Engineer: The target is a nucleotidyltransferase domain-containing protein: MITILKPGYFKIMQLFYKDKTVKLHLREIARRTKLHEPSVSRFLSSLEKDQMLKSEKDGNLKKYSVKKGLRAYFLFEAIDLDRFEKLPSIRRNAIKTYLDNLPEKPIFAVLFGSTVKGTYKEDSDIDILIITNKKISAKKAEKETDALTAMKISTFQMTYKDFLTELKMKEDKVVQSAINSGYPLINHIQYYEVLYDERI

The starting nanobody, numbered sequentially along its chain, is: QVQLVESGGGLVQAGGSLRLSCAASGFTTILALYGWYRQAPGKQRELVAAITESGEWLYADFVEGRFTISRGNAKNTVYLQMNSLSVEDTAVYYCATFRLIDWDDFEFYWGQGTQVTVSS

The predicted pose of the binder on its target:
């Protein structure tokens, strides 16, 4: 059963959305969510039963982490989509125009930088990492977006093969920033599958 | 203001079918996630199915392939096609969604519910 439509469960899962590799025991979860420990205990039990979280013993304590699978990834997609909806319409329209004008649909497109952090000014670039089978030119998409929306898109690009390598090596500062603080704009489930299989 | 309105419930014989609809109003855009929940008398409300804006879906285990959630493009509508109904499917069915207010706060929206009654 998906429990994402209950406030307490959602508060807990947001900790793991914000830090997808974290392992936390009950007291730390209660501290961070500001929920009472008995309530957290019930919520963690339900989230584990729903295959959203898993637990393992770490000495005398249970630590909880994300259970790899469609149920967790479905929630992460829902959060990504809601974060995108919260952007000002001019930025949403610019991103859509950009994606529509790429020469081909990328495998992934990851929004990151000031737009994601909410630190942008009206004239700040929108930073997008695209993952493609082979390198493509984004020049037309950037030009059309600027012409239609007056928003400047800054494209970073990596092939899918190099992306898989980078998930393991963790050497490219731009790609690591996009992974750590950004979110996917398309193919969300596949993005999280790859991320958890290769990097986490 | 956001409103969710369910329809399509009713009385049906076991083995029969119903199609539930959920119409969302008060938004100009498609909502990120819809869920169908149900509540039988004396039981807790439970998830039946969910669908995202991108068309990804999940079903509760008890659905066992009998129900299909889908989106209509017109009027922000979501459907639940329910086939091979049994008496155990008798419940009030609710449409639900959520919206983040900020990083630590959110609103949940529920419809009024539509009664599904399956007779043997």
């Amino acid at each position: 059963m998906i429990t994402i439509l209950k406030p307490g469960y959602f508060k807990i899962m947001q900790l793991f959305y914000k830090d997808k590799t974290v392992k936390l025991h009950l007291r730390e979860i209660a501290r961070r969510t500001k929920l009472h420990e008995p309530s957290v205990s019930r919520f963690l039990s339900s989230l584990e039963k729903d295959q959203m979280l898993k637990s393992e013993k770490d000495g005398n304590l249970k630590k909880y982490s994300v259970k790899k699978g469609l149920r967790a990834y479905f929630l992460f997609e829902a959060i990504d989509l809601d974060r995108f909806e919260k952007l000002p319409s001019i930025r949403r329209n610019a991103i859509k125009t950009y994606l529509d004008n790429l020469p081909e649909k990328p495998i992934f497109a990851v929004l990151f930088g000031s737009t994601v952090k909410g630190t942008y000014k009206e004239d700040s670039d929108i930073d997008i990492l695209i993952i493609t089978n082979k390198k493509i030119s984004a020049k037309k998409a950037e030009k059309e977006t600027d012409a239609l929306t007056a928003m400047k898109i800054s494209t970073f690009q990596m092939t899918y093969k190099d992306f898989l390598t980078e998930l393991k090596m963790k050497e490219d500062k731009v790609v690591q920033s996009a992974i750590n603080s950004g979110y996917p704009l398309i193919n969300h489930i596949q993005y999280y599958e790859v991320l958890y299989d290769e990097r986490i | 203001q956001v409103q969710l309105v369910e329809s399509g419930g009713g009385l049906v014989q076991a083995g029969g079918s119903l199609r539930l609809s959920c119409a969302a109003s008060g938004f100009t855009t498609i909502l990120a996630l819809y869920g169908w929940y149900r509540q039988a008398p004396g039981k807790q409300r439970e998830l039946v199915a969910a669908i995202t804006e991108s068309g990804e879906w999940l079903y509760a285990d008890f659905v066992e392939g009998r129900f299909t959630i889908s989106r209509g493009n017109a009027k922000n509508t979501v459907y639940l096609q329910m086939n091979s109904l049994s008496v155990e499917d008798t419940a009030v069915y609710y449409c639900a969604t959520f919206r983040l207010i900020d990083w630590d706060d959110f609103e949940f929206y529920w419809g009024q519910g539509t009664q599904v009654t399956v007779s043997s």

Analyst: Every structure and binding outcome here comes from computational prediction, not measurement.

Engineer: The first round makes the binder replacements T52E and F108Y. T52 rests against target F74 and E77, and F108 against target L5, K6 and P7. Will the binder engage more strongly?

Analyst: No, less strongly, by prediction, so the start remains our template. No reliable pose emerges, though a glutamate at 52 could plausibly repel target E77.

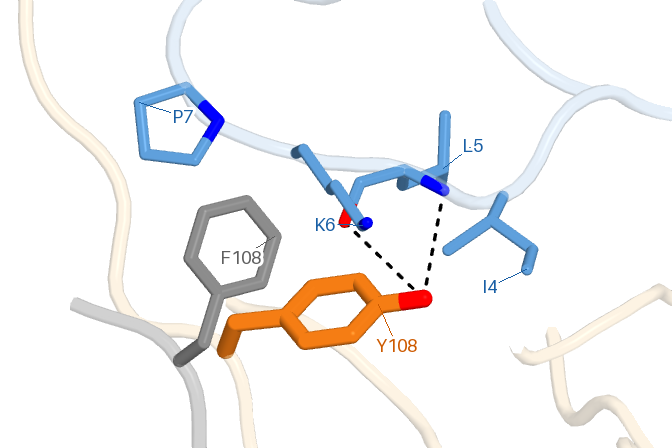
Binder F108Y beside target L5, K6 and P7, with the old side chain gray, the new one orange and target residues blue. Only one of the repeated predictions is pictured each time, with dashes for its possible hydrogen bonds; the text goes by what most predictions agree on, which may be fewer bonds.

Engineer: Should I prioritize E56S with W103E? E56 contacts target F74 and I189. W103 lies against target Y17 and K18, with a backbone hydrogen bond to Q14.

Analyst: Yes, predicted binding rises sharply, and this becomes the template. S56 keeps target F74 and hydrogen-bonds to E77, while E103 keeps the backbone bond and forms a salt bridge with target K18. Removing an acid near E77 and adding one near K18 may both help.

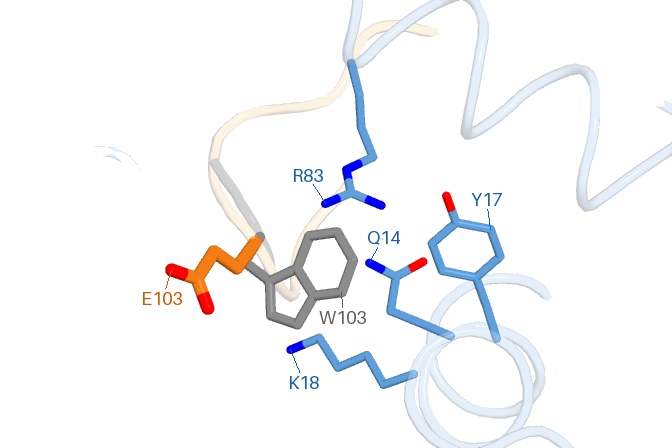
Binder W103E with target Q14, Y17 and K18.

Engineer: Next come T29Y, L33I, A50D and I51L. T29 grazes target E85, L33 contacts target L5, F74 and A78, and A50 and, faintly, I51 meet target F74. Is this variant going to bind worse?

Analyst: Yes, far worse in the prediction. It has no dependable pose to interpret, but burying aspartate against target F74 would probably be costly.

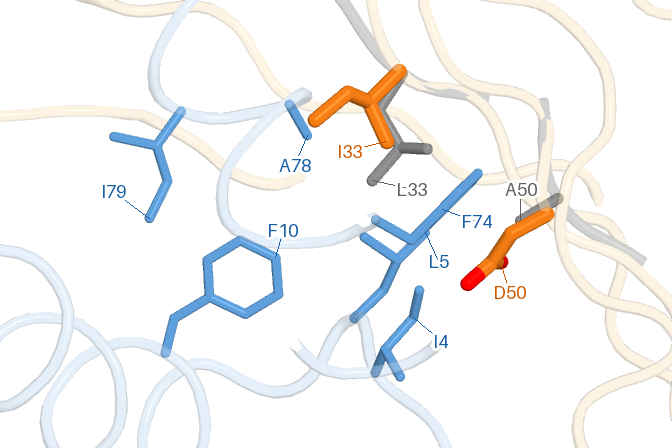
Binder L33I and A50D, overlaid on the template's pose, near target L5, F74 and A78.

Engineer: Give me the expected outcome of T29K, A50V, I51M and F108I. The first three start from those same contacts, and F108 covers target L5, K6, P7 and F10.

Analyst: Likely much impaired relative to the template. V50 and M51 keep similar contacts, K29 finds no stable partner, and I108 only brushes target L5. The pose shifts, and binder I30 and A32 lose target L81, D82 and E85, which may account for the drop.

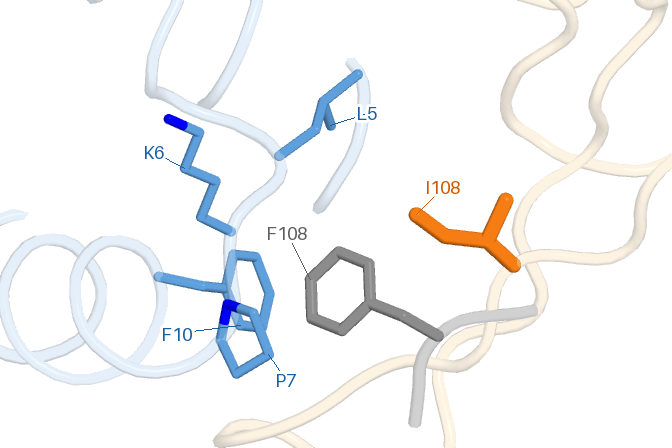
Binder F108I with target L5, K6, P7 and F10.

Engineer: What is the binding consequence of L58D with F108D? L58 sits against target L70, R71 and F74, and F108 on the patch around target P7.

Analyst: Greatly reduced binding is predicted. D58 forms a salt bridge with target R71 and touches M1, but leaves L70 and F74. D108 hardly reaches target L5. Lost nonpolar packing is a likely cause, though this round cannot say at which position.

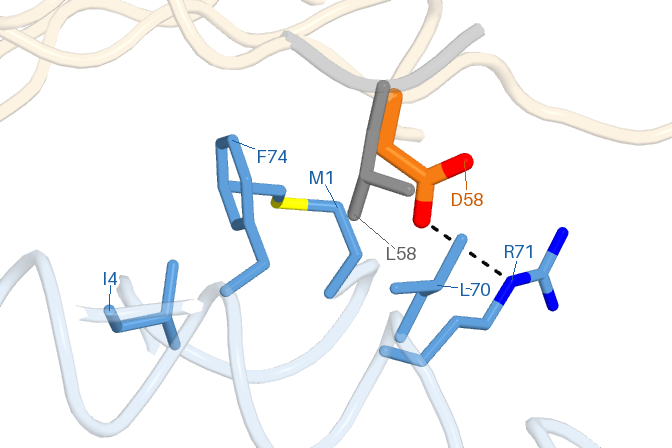
Binder L58D with target M1, L70, R71 and F74.

Engineer: Will L58W with F106V strengthen engagement? L58 again starts on target L70, R71 and F74, while F106 contacts target F10 and Q14.

Analyst: No, modelled binding weakens. W58 keeps target R71 and F74 but not L70, and V106 contacts target P7 and F10. Binder T52 also loses a hydrogen bond to target E77, so the bulky tryptophan may be disturbing its neighbours.

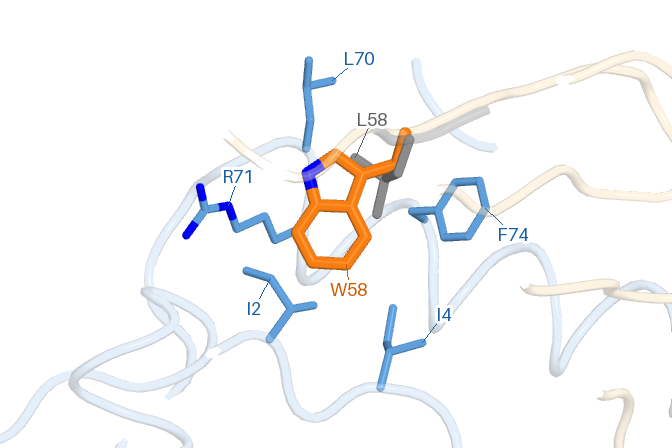
Binder L58W with target L70, R71 and F74.

Engineer: Should I prioritize I30F with L58D? I30 leans on target E85, and L58 has the same partners as before.

Analyst: No, deprioritize it; predicted binding falls steeply. F30 adds target L81, and D58 again pairs with target R71 while losing L70 and F74. Both aspartate variants fare badly, suggesting that a salt bridge cannot replace the leucine's packing.

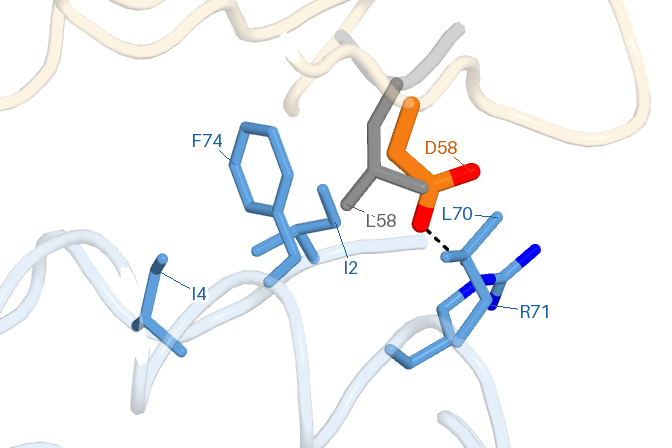
Binder L58D with target I2, L70, R71 and F74.

Engineer: This round combines I30H, A50Y, T52W and S56H. I30 contacts target E85, and the other three meet target F74. T52 and S56 also hydrogen-bond to target E77, and T52 reaches target L81. Will it bind worse?

Analyst: Yes, it is predicted to be much worse, with no trustworthy pose. I suspect three large rings cannot fit where small side chains surround target F74.

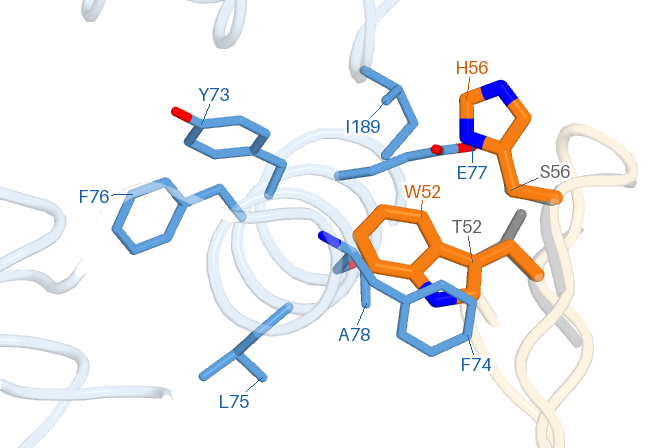
Binder T52W and S56H, overlaid on the template's pose, near target F74 and E77.

Engineer: What do you expect from E53S with F108D? E53 just brushes target L81, while F108 covers target L5, K6, P7 and F10.

Analyst: Likely improved binding, and both replacements enter the template. S53 still grazes target L81, and D108 has no lasting contact. Binder L100 gains target F10 and I79, and binder F106 gains target L5, though other contacts disappear. The contacts don't clearly explain the gain, but the ring at 108 appears dispensable, which points to L58D in their earlier pairing.

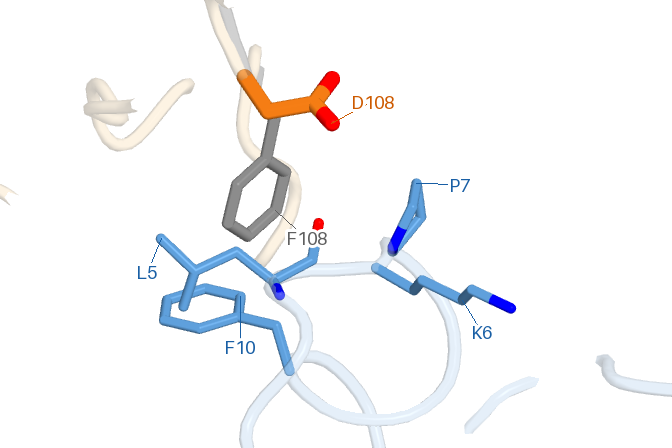
Binder F108D with target L5, K6, P7 and F10.

Engineer: Summarise the effect of T29N, A50I, S53F and L100W. T29 has no stable partner, A50 meets target F74, and S53 grazes target L81. L100 contacts target F10, I79 and D82, with a backbone hydrogen bond to K86.

Analyst: Reduced binding, as modelled. N29 skims target E85 and R92, while I50 and F53 keep their predecessors' contacts. W100 loses target I79 but retains the rest. Leucine may fit there better, though no replacement is isolated.

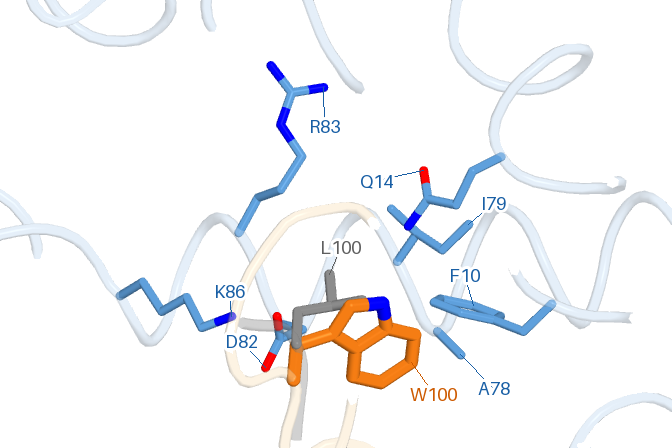
Binder L100W with target F10, I79, D82 and K86.

Engineer: Will I51T, S53I, L58H and L100V give stronger engagement? I51 and S53 graze target F74 and L81 respectively, L58 contacts target R71 and F74, and L100 sits as just described.

Analyst: No, the prediction is far weaker. T51 changes little, I53 packs against target L81 and E85, and H58 adds target I2. However, V100 loses target I79, and binder T52 loses its hydrogen bond to target E77. Those losses may outweigh the additions.

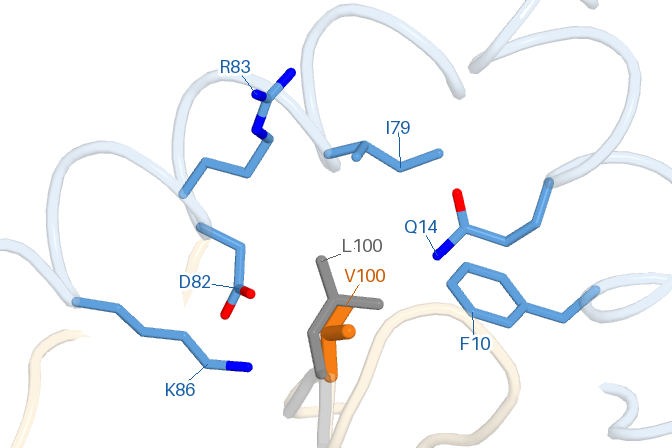
Binder L100V with target F10, I79, D82 and K86.

Engineer: Does a variant with W57T, L58I, F98Y and D104T deserve priority? W57 skims target F74, L58 contacts target R71 and F74, F98 rests on target L5, and D104 forms a salt bridge with target K18.

Analyst: Yes, expected binding rises, making this the template. I58 packs against target L70 and F74, which T57 lightly touches. Y98 keeps target L5, and T104 trades the salt bridge for contact with target K11. Isoleucine plausibly suits its nonpolar patch, but the gain belongs to the four together.

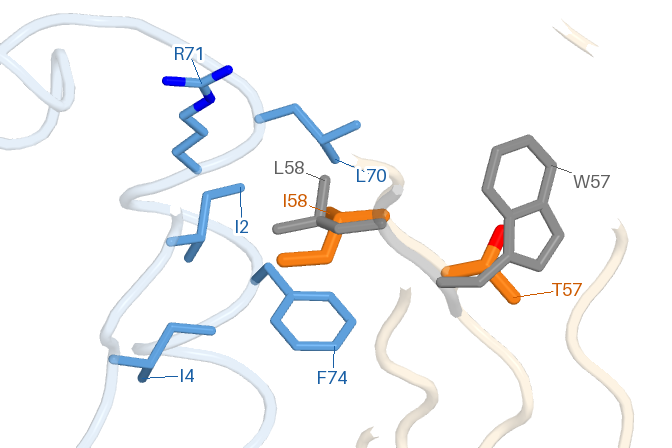
Binder L58I and W57T with target L70, R71 and F74.

Engineer: Is I51M with T52E going to bind worse? I51 grazes target F74. T52 nestles among target F74, E77 and L81, hydrogen-bonding to E77.

Analyst: Yes, far worse by prediction. M51 remains marginal. E52 keeps the packing and adds target A78, but puts its negative charge beside E77, so repulsion likely replaces the hydrogen bond. Binder D61 also loses its salt bridge with target R71.

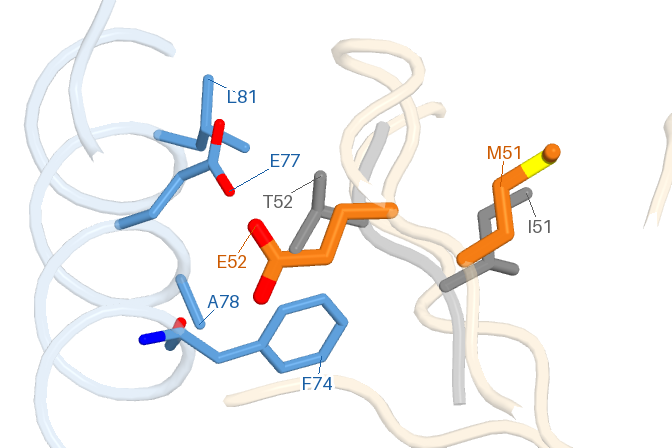
Binder T52E and I51M with target F74, E77, A78 and L81.

Engineer: How should T52F with E103D compare with the template? T52 starts as before. E103 packs and pairs with target K18, and makes a backbone hydrogen bond to target Q14.

Analyst: Binding is likely severely impaired, and no convincing pose appears. Phenylalanine cannot supply threonine's hydrogen bond, and the shorter aspartate might reach target K18 less well, but both reasons are inferences.

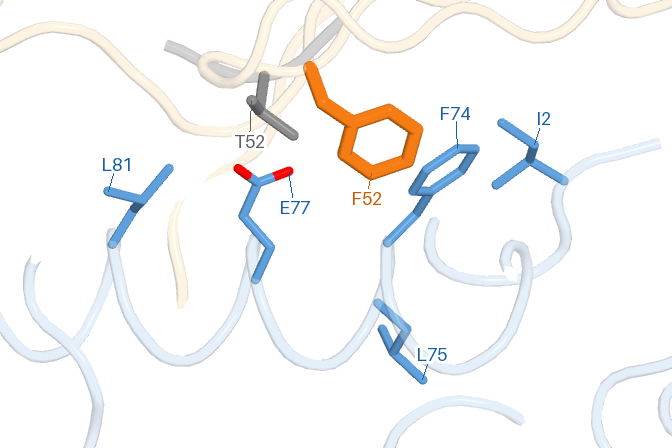
Binder T52F with target F74, E77 and L81.

Engineer: And the consequence of T52R with S56T? Both existing residues touch target F74 and hydrogen-bond to E77, with T52 also against target L81.

Analyst: Strongly reduced predicted binding, without a reliable pose. Arginine complements the charge of target E77 but is probably too large, like every other replacement at 52. The effect of S56T cannot be separated.

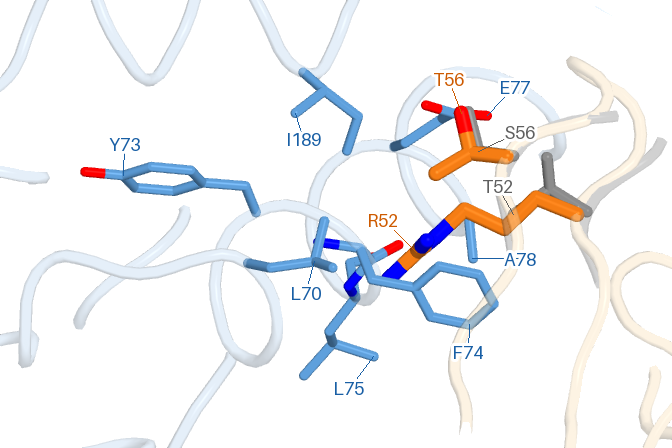
Binder T52R and S56T, overlaid on the template's pose, near target F74 and E77.

Engineer: Which design ranks best overall?

Analyst: The template carrying E53S, E56S, W57T, L58I, F98Y, W103E, D104T and F108D. It has a confidently modelled interface and is predicted to bind far better than the start: QVQLVESGGGLVQAGGSLRLSCAASGFTTILALYGWYRQAPGKQRELVAAITSSGSTIYADFVEGRFTISRGNAKNTVYLQMNSLSVEDTAVYYCATYRLIDETDFEDYWGQGTQVTVSS

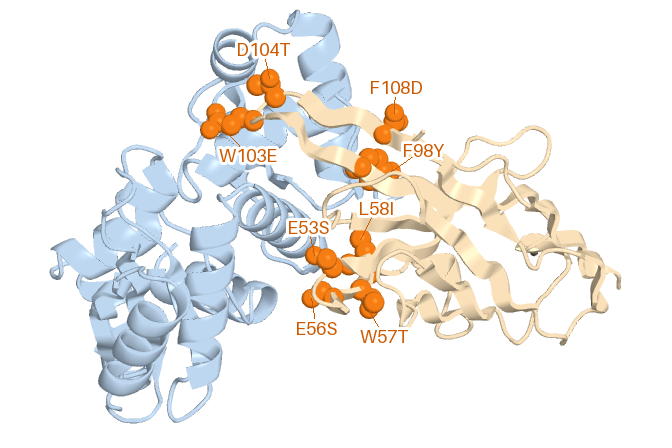
The whole final complex, with the target pale blue, the binder pale orange and side chains that differ from the start as orange spheres.

Engineer: So what does this target want from a binder?

Analyst: The predictions favor small CDR2 side chains around target F74 and E77: alanine at binder 50, and hydroxyls at T52, S54 and S56 to hydrogen-bond with E77. Binder 58 does best in variants with isoleucine or leucine against target L70 and F74. Nearby, binder D61 pairs with target R71, while I30, A32 and L33 in CDR1 cover the target's helical surface from F74 to E85.

In CDR3, they favor leucine at 100 to reach target F10 and I79, glutamate at 103 beside target K18, and aromatics at 98 and 106 against target L5. Backbone hydrogen bonds tie this loop to target Q14 and K86, and binder 108 needs no ring.

They argue against bulk or charge at binder 52, enlarging 50, aspartate, histidine or tryptophan at 58, and replacements at 100 that give up target I79. Since every round changes several residues, these preferences are inferred from combinations, with the most repeated support at 52 and 58.